The target is the glycine cleavage system H protein from the Terrabacteria group (the sequence may be one domain of it), a small protein that carries a lipoyl group between the enzymes of glycine breakdown.

Target sequence: MTFEFEYPDNLRYTESHEYVRLEGEIATIGISSFAIRELGDIVFFELPKVGDTIVAGEPIGTVESVKAVAELYAPVSGTVTAQHGDVVDDPALVMDDPYDDGWLFQVRVDNPDTALAGTLGAGEYRARVEGEG

The binder is a nanobody, numbered here sequentially along the chain, not by an antibody scheme.

Starting binder sequence: QVQLQESGGGLVQAGGSLRLSCAVSGSVSSVHSTGWYRQAPGKQREFVASINRRGNTAYRDSVKGRFTISRDNAKNTVYLQMNSLKPEDTAVYYCNAMELIRGAKFESDQYWGQGTQVTVSS

The two are predicted to dock like this:
């Protein structure tokens, strides 16, 4: 079904449409295919800098598209370890594949055992975005 | 309550230059991004360039290297310097301002100017 391709089951999601892939203590973060569909053509990402400390639920940057400017929120707490330079230089790359090549930045989480508290599984996330429009 | 007033349009020969101005007034503190869109007859309005509150800029690929967006904060005015103009740049140019969206919704409040005609003759 097309819905399985839109929201991979191995990721966690936020109500503000960020996703997290946690592998050990490193979280890879981006925005969901729903956010990309709603935003349209993306022209700029303003991401947290390497070395910044972020706190789950707090605003950390912005995404700008041809029709909207929206805040990005931290899905986890930790220290930023990388930005995806290719996507920062060319935001259109996220439009092709937000989940693999379209990741935005990485974080070393404060505590891997609790890092994903408050996040949604793919089924819960799908229900939220399909019910809310 | 944000008002946008464009100026600087006109007729110019291919290869020429124009500078558009957008004066921003009213509740300007709520504006995060100001930019330019254009619409040619029979076509959809398309993005040209934007500049955000931090000074970051973005451009449509077809205008990169030819157009430059800038802002004078003292005058609350955004400029579009258009060099090496081509007949394909002929359009009504609209100034646009967007507020920052907080939360989970992707619906910005937007403000539009009345537009200024740019005509590039061959």
């Amino acid at each position: 079904m097309t819905f399985e391709f839109e929201y991979p089951d191995n990721l966690r999601y936020t109500e503000s449409h960020e996703y997290v892939r946690l592998e050990g203590e490193i979280a890879t973060i981006g925005i969901s295919s729903f956010a990309i569909r709603e935003l349209g053509d993306i022209v700029f990402f303003e991401l947290p800098k390497v070395g910044d400390t972020i706190v789950a639920g707090e605003p950390i940057g912005t995404v700008e598209s041809v029709k909207a400017v929206a805040e990005l929120y931290a899905p986890v707490s930790g220290t930023v370890t990388a930005q995806h330079g290719d996507v920062v230089d060319d935001p259109a790359l996220v439009m092709d594949d937000p989940y693999d090549d379209g990741w935005l930045f990485q974080v070393r989480v404060d505590n891997p055992d609790t890092a994903l508290a408050g996040t949604l599984g793919a089924g819960e996330y799908r229900a939220r975005v399909e019910g809310e429009g | 309550q944000v008002q946008l007033q464009e100026s600087g349009g006109g007729l110019v020969q291919a290869g020429g230059s124009l500078r558009l101005s957008c004066a921003v007034s009213g509740s300007v503190s709520s504006v995060h991004s100001t930019g330019w869109y254009r619409q040619a007859p029979g076509k959809q309005r398309e993005f040209v360039a934007s500049i955000n509150r931090r000074g970051n800029t973005a451009y449509r690929d077809s205008v990169k290297g030819r157009f430059t967006i800038s802002r004078d904060n003292a005058k609350n005015t955004v400029y579009l310097q258009m060099n090496s103009l081509k007949p394909e740049d002929t359009a009504v140019y609209y100034c646009n301002a967007m507020e920052l969206i907080r939360g989970a919704k992707f619906e910005s409040d937007q403000y539009w100017g009345q537009g200024t005609q740019v005509t590039v003759s061959s």

Everything below is computed: both the structures and the verdicts come from a structure prediction model, and no assay has tested any of these designs.

The modelled site on the target is a sheet surface with a helix beside it. Strand residues V43, F44 and E46 form one part, T62 to E71 run through the middle, and H17 sits with helix residues F34, A35, E38 and L39 at the far side. Apolar patches alternate with acids, notably E46, E64 and E71. In the starting design, CDR3 covered most of this. Binder M98, L100 and I101 lay along target K67 to E71, R102 formed a salt bridge with E71, and F106 reached the helix. CDR2 faced F44, E46 and E64, while H32 in CDR1 rested on V69.

The first variant combined H32Y+R53H+K105P. Looking at H32Y+R53H+K105P, the predicted binding verdict is favorable, and it became the best design so far. H32 had touched only target V69. Y32 kept that contact, added T62, and hydrogen-bonded to E46. A likely reason is that tyrosine offers both an aromatic ring and a polar hydroxyl, which suits a spot where apolar and acidic residues meet. R53 and K105 had no steady contact with the target, and neither did H53 or P105, so their share of the gain can't be read from the interface. Elsewhere, binder N52 gained a hydrogen bond to E46, while R54 no longer lay against that residue.

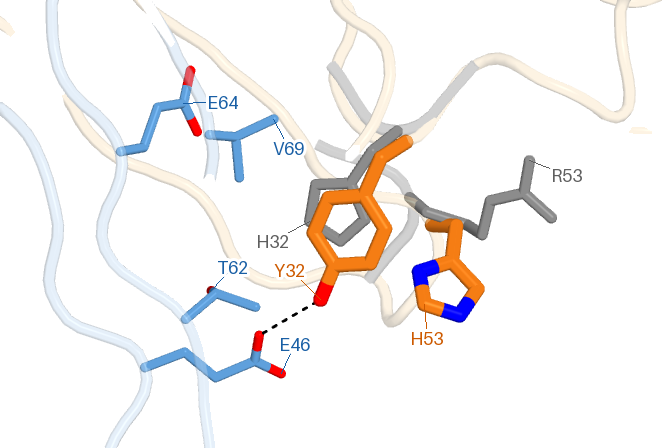
H32Y and R53H in the binder, with the old side chains in gray, the new ones in orange and target residues E46, T62, E64 and V69 in blue. Each close-up shows one of several predicted models, with close polar atoms joined by dashes; a bond that most other predictions lack is treated as absent in the text.

The next variant, T57W+M98Y, changed one residue in CDR2 and one in CDR3. It seems that the T57W+M98Y variant would bind the target much less strongly than the best design so far, which stayed in place. T57 had only grazed target F44. M98 was more deeply involved, resting on V66, K67 and A68. The model gave no dependable placement for the variant, so its new contacts can't be compared with the old. Both replacements are bulky aromatics, and crowding is a possible cause, though the pair can't be separated.

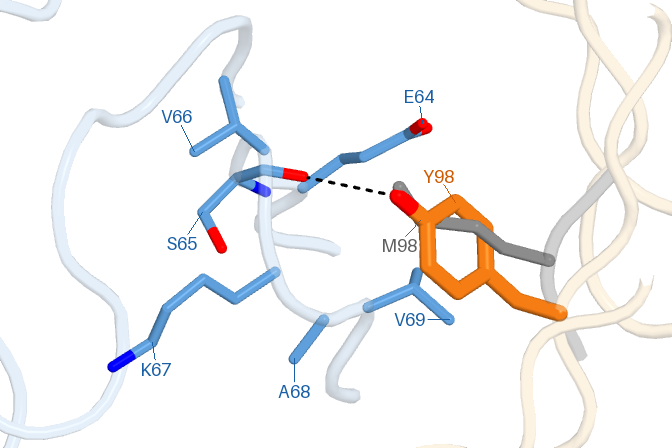
M98Y in the binder's CDR3, near target residues E64, S65, V66, K67, A68 and V69.

I101R+S108T followed, both in CDR3. Predicted binding by the I101R+S108T variant trailed that of the best design so far, so neither edit was carried forward. I101 had paired backbone to backbone with target V69 and E71 and rested its side chain on A70. R101 held none of these contacts steadily. T108 behaved like S108, touching A68 and hydrogen-bonding through its side chain to the backbone of V69. The contacts therefore point toward I101R, plausibly because a long, charged side chain suits the small apolar A70 poorly. New hydrogen bonds from binder Y32 to T62 and from Y37 to the backbone of V66 did not make up the difference, and N52 and N56 both lost theirs to E46.

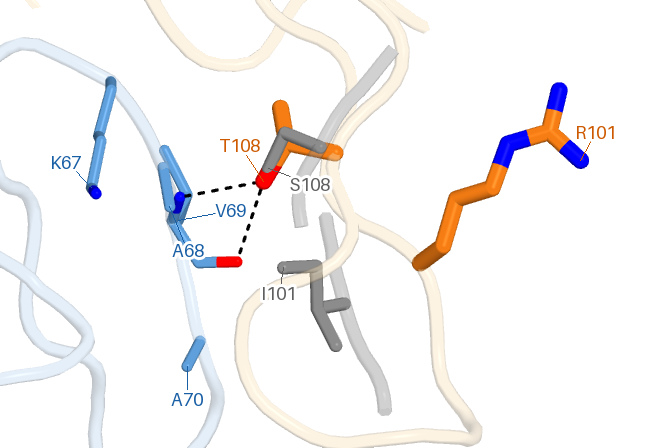
S108T and I101R in the binder's CDR3, near target residues K67, A68, V69 and A70.

Y32R+L100Q+G103N came next. Looking at Y32R+L100Q+G103N, the predicted binding verdict is strongly unfavorable, and the best design so far was kept. R32 still lay against target V69 but lost Y32's contact with T62 and its hydrogen bond to E46. L100 had rested on V69, A70 and E71; Q100 only brushed V69 and E71, as might be expected when a polar side chain replaces an apolar one. G103 had used its backbone to hydrogen-bond to Y73, and N103 made no steady contact. The neighboring I101 also lost its backbone pairing with V69 and E71. R54 gained a salt bridge with E71, but the damage was spread across three edited positions, and no single edit can be blamed.

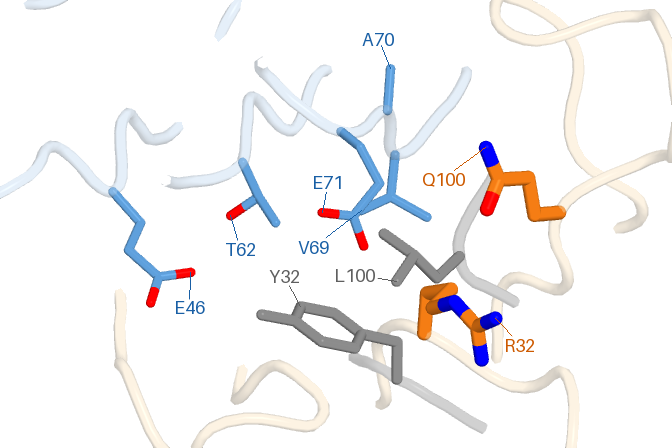
Y32R and L100Q in the binder, near target residues E46, T62, V69, A70 and E71.

S33A+N56S+R102H touched all three CDRs. It seems that the S33A+N56S+R102H variant would bind the target far less strongly than the best design so far, and it was set aside. S33 had hydrogen-bonded to target E64, which A33 cannot do with its side chain. S56 kept N56's contact with F44 but not its hydrogen bond to E46. R102 had formed a salt bridge with E71, and H102 made no steady contact. The simplest inference is that the variant gave up polar partners for the target's acids at three places at once. I101's backbone pairing disappeared too, and which edit mattered most remains open.

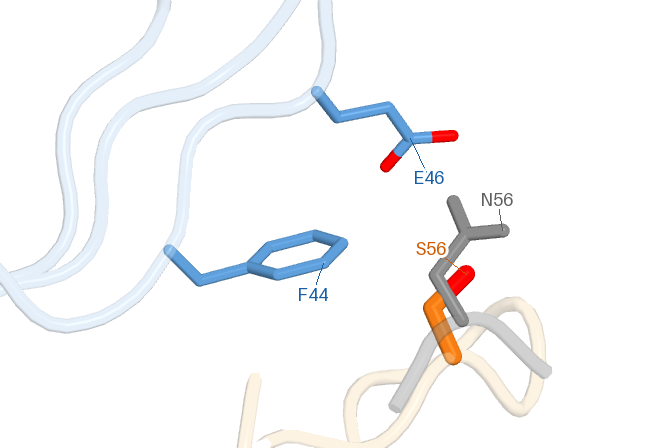
N56S in the binder's CDR2, near target residues F44 and E46.

S33A+M98R paired the same CDR1 edit with a new residue at position 98. Predicted binding by the S33A+M98R variant fell far short of that of the best design so far, which remained unchanged. The edits put at risk S33's hydrogen bond to target E64 and M98's contacts with V66, K67 and A68. No reliable pose emerged, so what replaced them is unknown. Arginine at 98 would bring a positive charge close to the target's own K67, and repulsion is a reasonable suspicion, though S33A may have contributed.

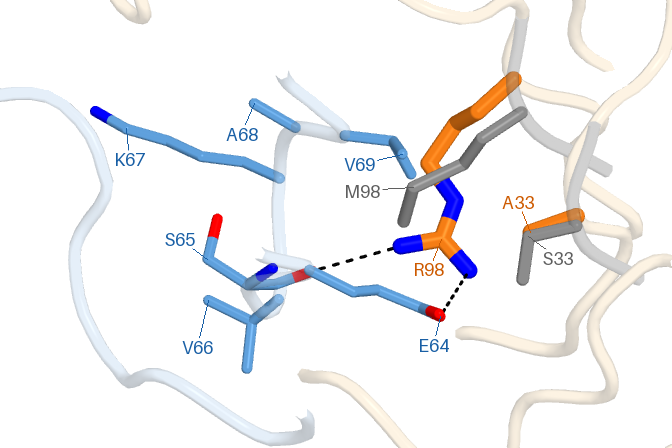
M98R and S33A in the binder, near target residues E64, S65, V66, K67, A68 and V69.

S50G+R102D was then tried. Looking at S50G+R102D, the predicted binding verdict is unfavorable, and the design it started from stayed the best. S50 had hydrogen-bonded to target E64, whereas G50, with no side chain to offer, only skimmed F44. R102's salt bridge with E71 vanished, and D102 found no steady partner. Aspartate has the same charge as E71, so repulsion there is likely. I101 again lost its backbone pairing with V69 and E71, while F106 gained contact with F34. The two edits were not tested apart.

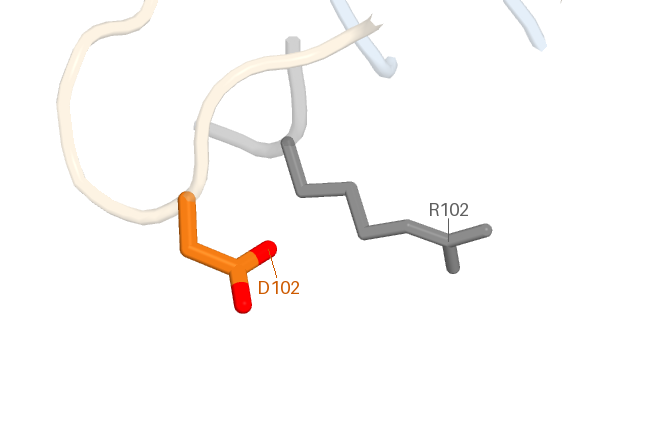
R102D in the binder's CDR3, with the old binder laid onto the new pose; no target residue lies close enough to be drawn.

N56S+M98I returned to two positions already seen. It seems that the N56S+M98I variant would bind the target much less strongly than the best design so far, which again stood. N56 had touched target F44 and hydrogen-bonded to E46, and M98 had covered V66, K67 and A68. The model could not place this variant with confidence, so the contacts offer no explanation. Isoleucine is apolar like methionine but branched and stiffer, so apolar character alone may not satisfy position 98. N56S clouds that reading.

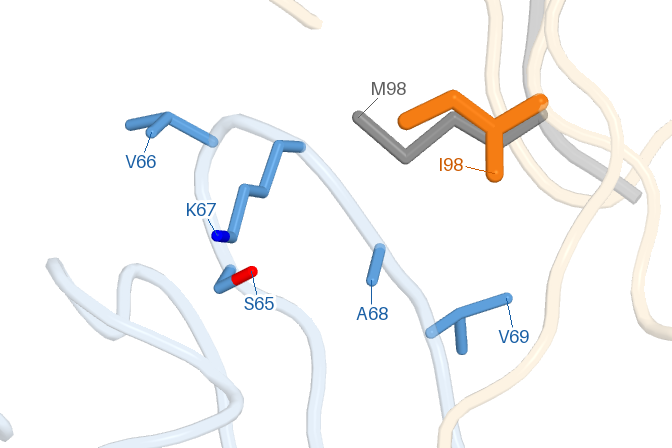
M98I in the binder's CDR3, near target residues S65, V66, K67, A68 and V69.

E99N+I101R+R102V altered three neighbors in CDR3. Predicted binding by the E99N+I101R+R102V variant trailed that of the best design so far, so the earlier residues were retained. Position 99 changed little, with both E99 and N99 grazing target V69. R101 merely brushed V69, where I101 had paired with V69 and E71 and rested on A70. V102 skimmed E71 and Y73 without the salt bridge R102 had made, as expected of a side chain with no charge. Y32 and Y37 gained hydrogen bonds, to T62 and to the backbone of V66, but N56 lost its bond to E46 and M98 its contact with V66.

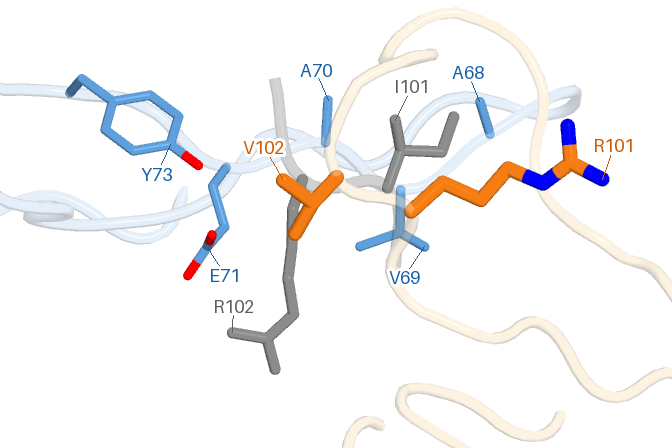
I101R and R102V in the binder's CDR3, near target residues A68, V69, A70, E71 and Y73.

E99Y+F106L came after that. Looking at E99Y+F106L, the predicted binding verdict is favorable, and both edits were carried forward in a new best design. Y99 grazed target V69 just as E99 had. F106 had rested on H17, A35, E38, L39 and A70; L106 kept the first four, gave up A70 and added F34. Leucine is smaller than phenylalanine yet still apolar, which may suit the mostly apolar surface by the helix. Other contacts shifted as well. Y32 now hydrogen-bonded to T62 and Y37 to the backbone of V66, while S33 and N52 lost hydrogen bonds to E64 and E46. The gain belongs to the pair, since neither edit was tried alone.

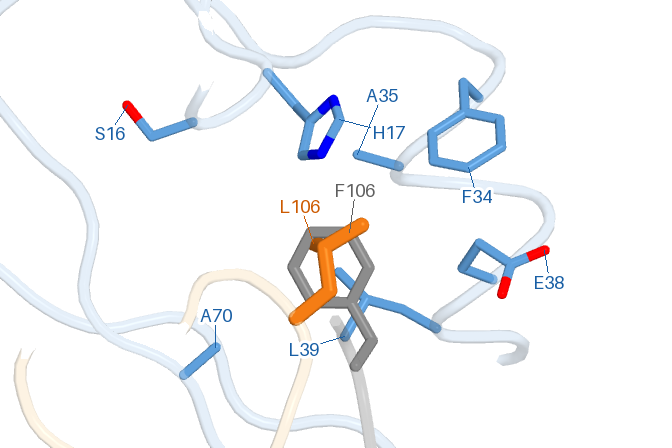
F106L in the binder's CDR3, near target residues S16, H17, F34, A35, E38, L39 and A70.

T57L+M98F was built on that new design. It seems that the T57L+M98F variant would bind the target less strongly than the best design so far, and it was not adopted. T57's slight touch on target F44 was lost with L57. F98 rested on K67, A68 and V69, exactly the residues M98 had covered, and framework residues Y37 and F47 even gained contacts with V66 and V43. The contacts do not explain the drop. Phenylalanine's rigid ring may fit less comfortably than flexible methionine, but that is only a guess.

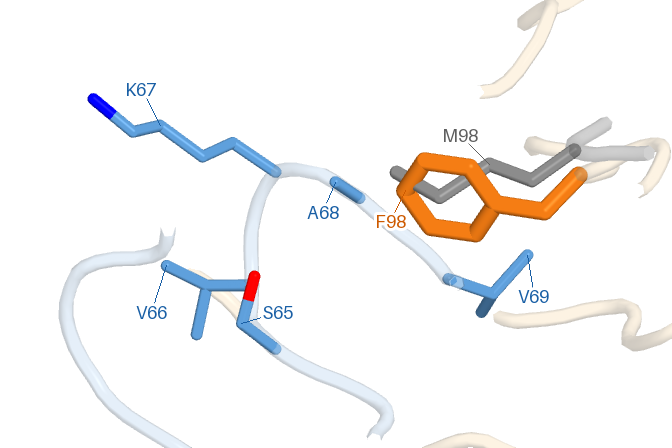
M98F in the binder's CDR3, near target residues S65, V66, K67, A68 and V69.

I101R+R102I tested the middle of CDR3 again. Predicted binding by the I101R+R102I variant was far below that of the best design so far, which was retained. In the model of that design, I101 only grazed target E71, and R102 only grazed E71 and Y73, so there was less to lose here than before. The variant had no trustworthy pose, and its contacts cannot settle the matter. The swap does remove arginine's positive charge from position 102, beside the acid E71, which may have hurt.

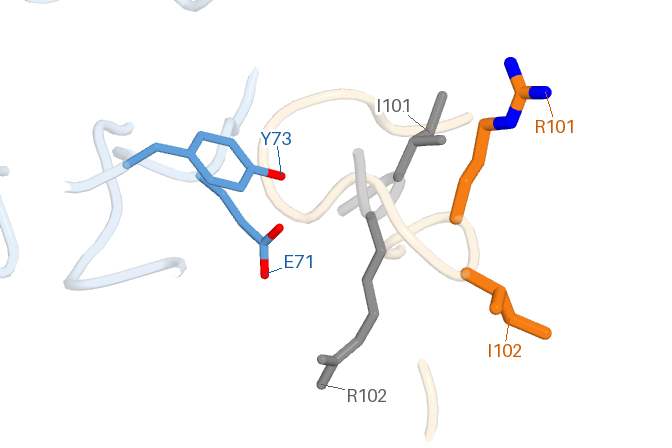
R102I and I101R in the binder's CDR3, with the variant laid onto the earlier design's pose, near target residues E71 and Y73.

R54K+L106I made two conservative changes. Looking at R54K+L106I, the predicted binding verdict is unfavorable, and R54 and L106 stayed. K54 kept both the contact and the salt bridge with target E46. I106 touched the same five residues as L106: H17, F34, A35, E38 and L39. The only listed losses were elsewhere, M98 from V69 and P105 from H17, and they hardly account for the result. Isoleucine branches closer to the backbone than leucine does, so shape may matter by the helix, but R54K could equally be responsible.

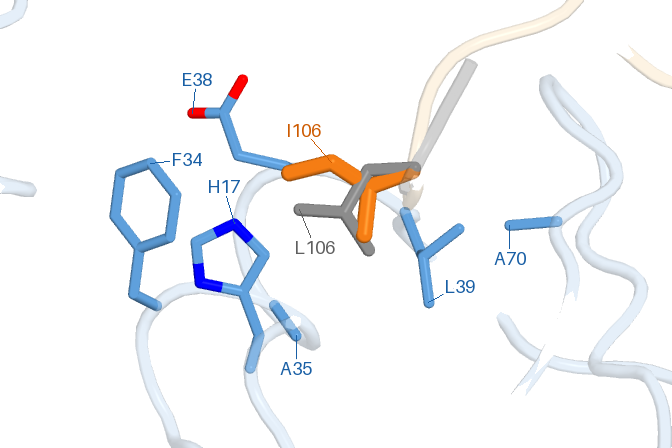
L106I in the binder's CDR3, near target residues H17, F34, A35, E38, L39 and A70.

T57Y+L100R+G103M followed. It seems that the T57Y+L100R+G103M variant would bind the target far less strongly than the best design so far, so none of it was kept. On paper it gained a good deal. R100 held all of L100's contacts, with T62, V69, A70 and E71, and added a hydrogen bond to T62 and a salt bridge with E71. I101 regained its backbone pairing with V69 and E71. Against that, G103's backbone hydrogen bond to Y73 was gone, and M103 lay against H17, A35, L39 and A70. Three of those residues already served L106, so crowding by the much larger side chain is one possible cause. More contacts did not mean a better prediction.

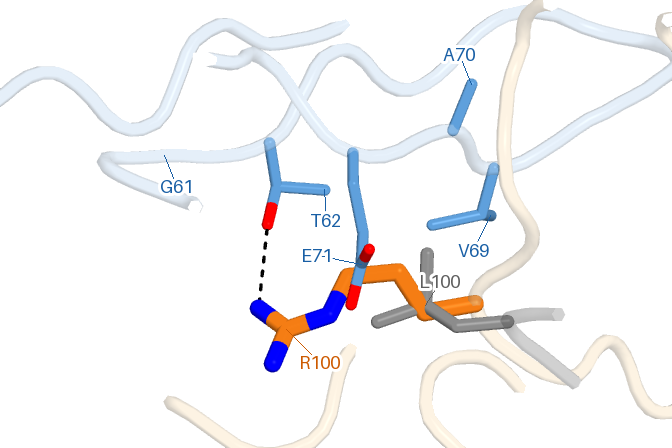
L100R in the binder's CDR3, near target residues G61, T62, V69, A70 and E71.

R54L+L100I joined an edit in CDR2 to one in CDR3. Predicted binding by the R54L+L100I variant surpassed that of the best design so far, and it took over that place. L54 gave up R54's salt bridge with target E46 but still lay against that residue and added F44, a natural partner for an apolar side chain. I100 kept V69 and E71 while losing T62 and A70. S33 regained its hydrogen bond to E64, whereas Y32 lost its bond to T62 and P105 its contact with H17. The two edits were not separated, so the gain is shared.

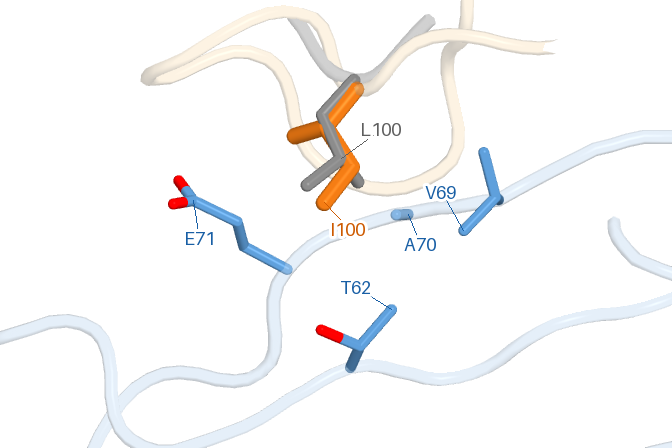
L100I in the binder's CDR3, near target residues T62, V69, A70 and E71.

That variant is the overall best. It differs from the starting design by H32Y, R53H, R54L, E99Y, L100I, K105P and F106L, and its predicted binding is far better than the start's, with a confidently modelled interface.

Final binder sequence: QVQLQESGGGLVQAGGSLRLSCAVSGSVSSVYSTGWYRQAPGKQREFVASINHLGNTAYRDSVKGRFTISRDNAKNTVYLQMNSLKPEDTAVYYCNAMYIIRGAPLESDQYWGQGTQVTVSS

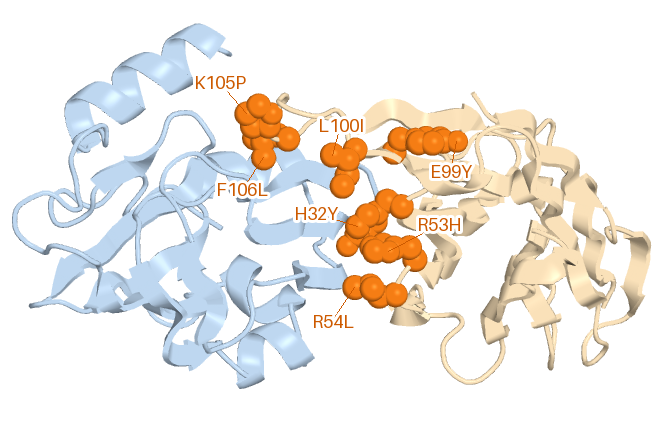
The whole final complex, with the target in pale blue, the binder in pale orange and the side chains that differ from the start as orange spheres.

What the predictions favor for this target is an apolar CDR3 with a few well-placed polar contacts. Position 106 should be apolar to cover H17 and the helix from F34 to L39; leucine came out ahead of phenylalanine and isoleucine, though always alongside another edit. Position 100 also favors an apolar side chain against V69 and E71. Isoleucine was in a winning pair, while glutamine and arginine were in variants that fell far behind. Methionine is the safest choice at 98, over K67 and A68, because tyrosine, arginine, isoleucine and phenylalanine all appeared in weaker variants.

For the acids, the predictions favor keeping arginine at 102 facing E71, since histidine, aspartate, valine and isoleucine all came with losses. Serine at 33 and 50 and asparagine at 52 can supply hydrogen bonds to E64. Tyrosine at 32 bridges E46, T62 and V69. Position 54 shows that an acid nearby need not demand a charge: leucine, resting on F44 and E46, belonged to a winning pair. Glycine at 103 is best left alone, as its backbone bonds to Y73 and both replacements sat in much weaker variants.

Arginine at 101 is best avoided, having failed in three combinations, and so are large side chains at 57, where tryptophan, leucine and tyrosine brought no visible benefit. Most of these lessons come from edits made together, so they are leads to test one at a time, not settled rules.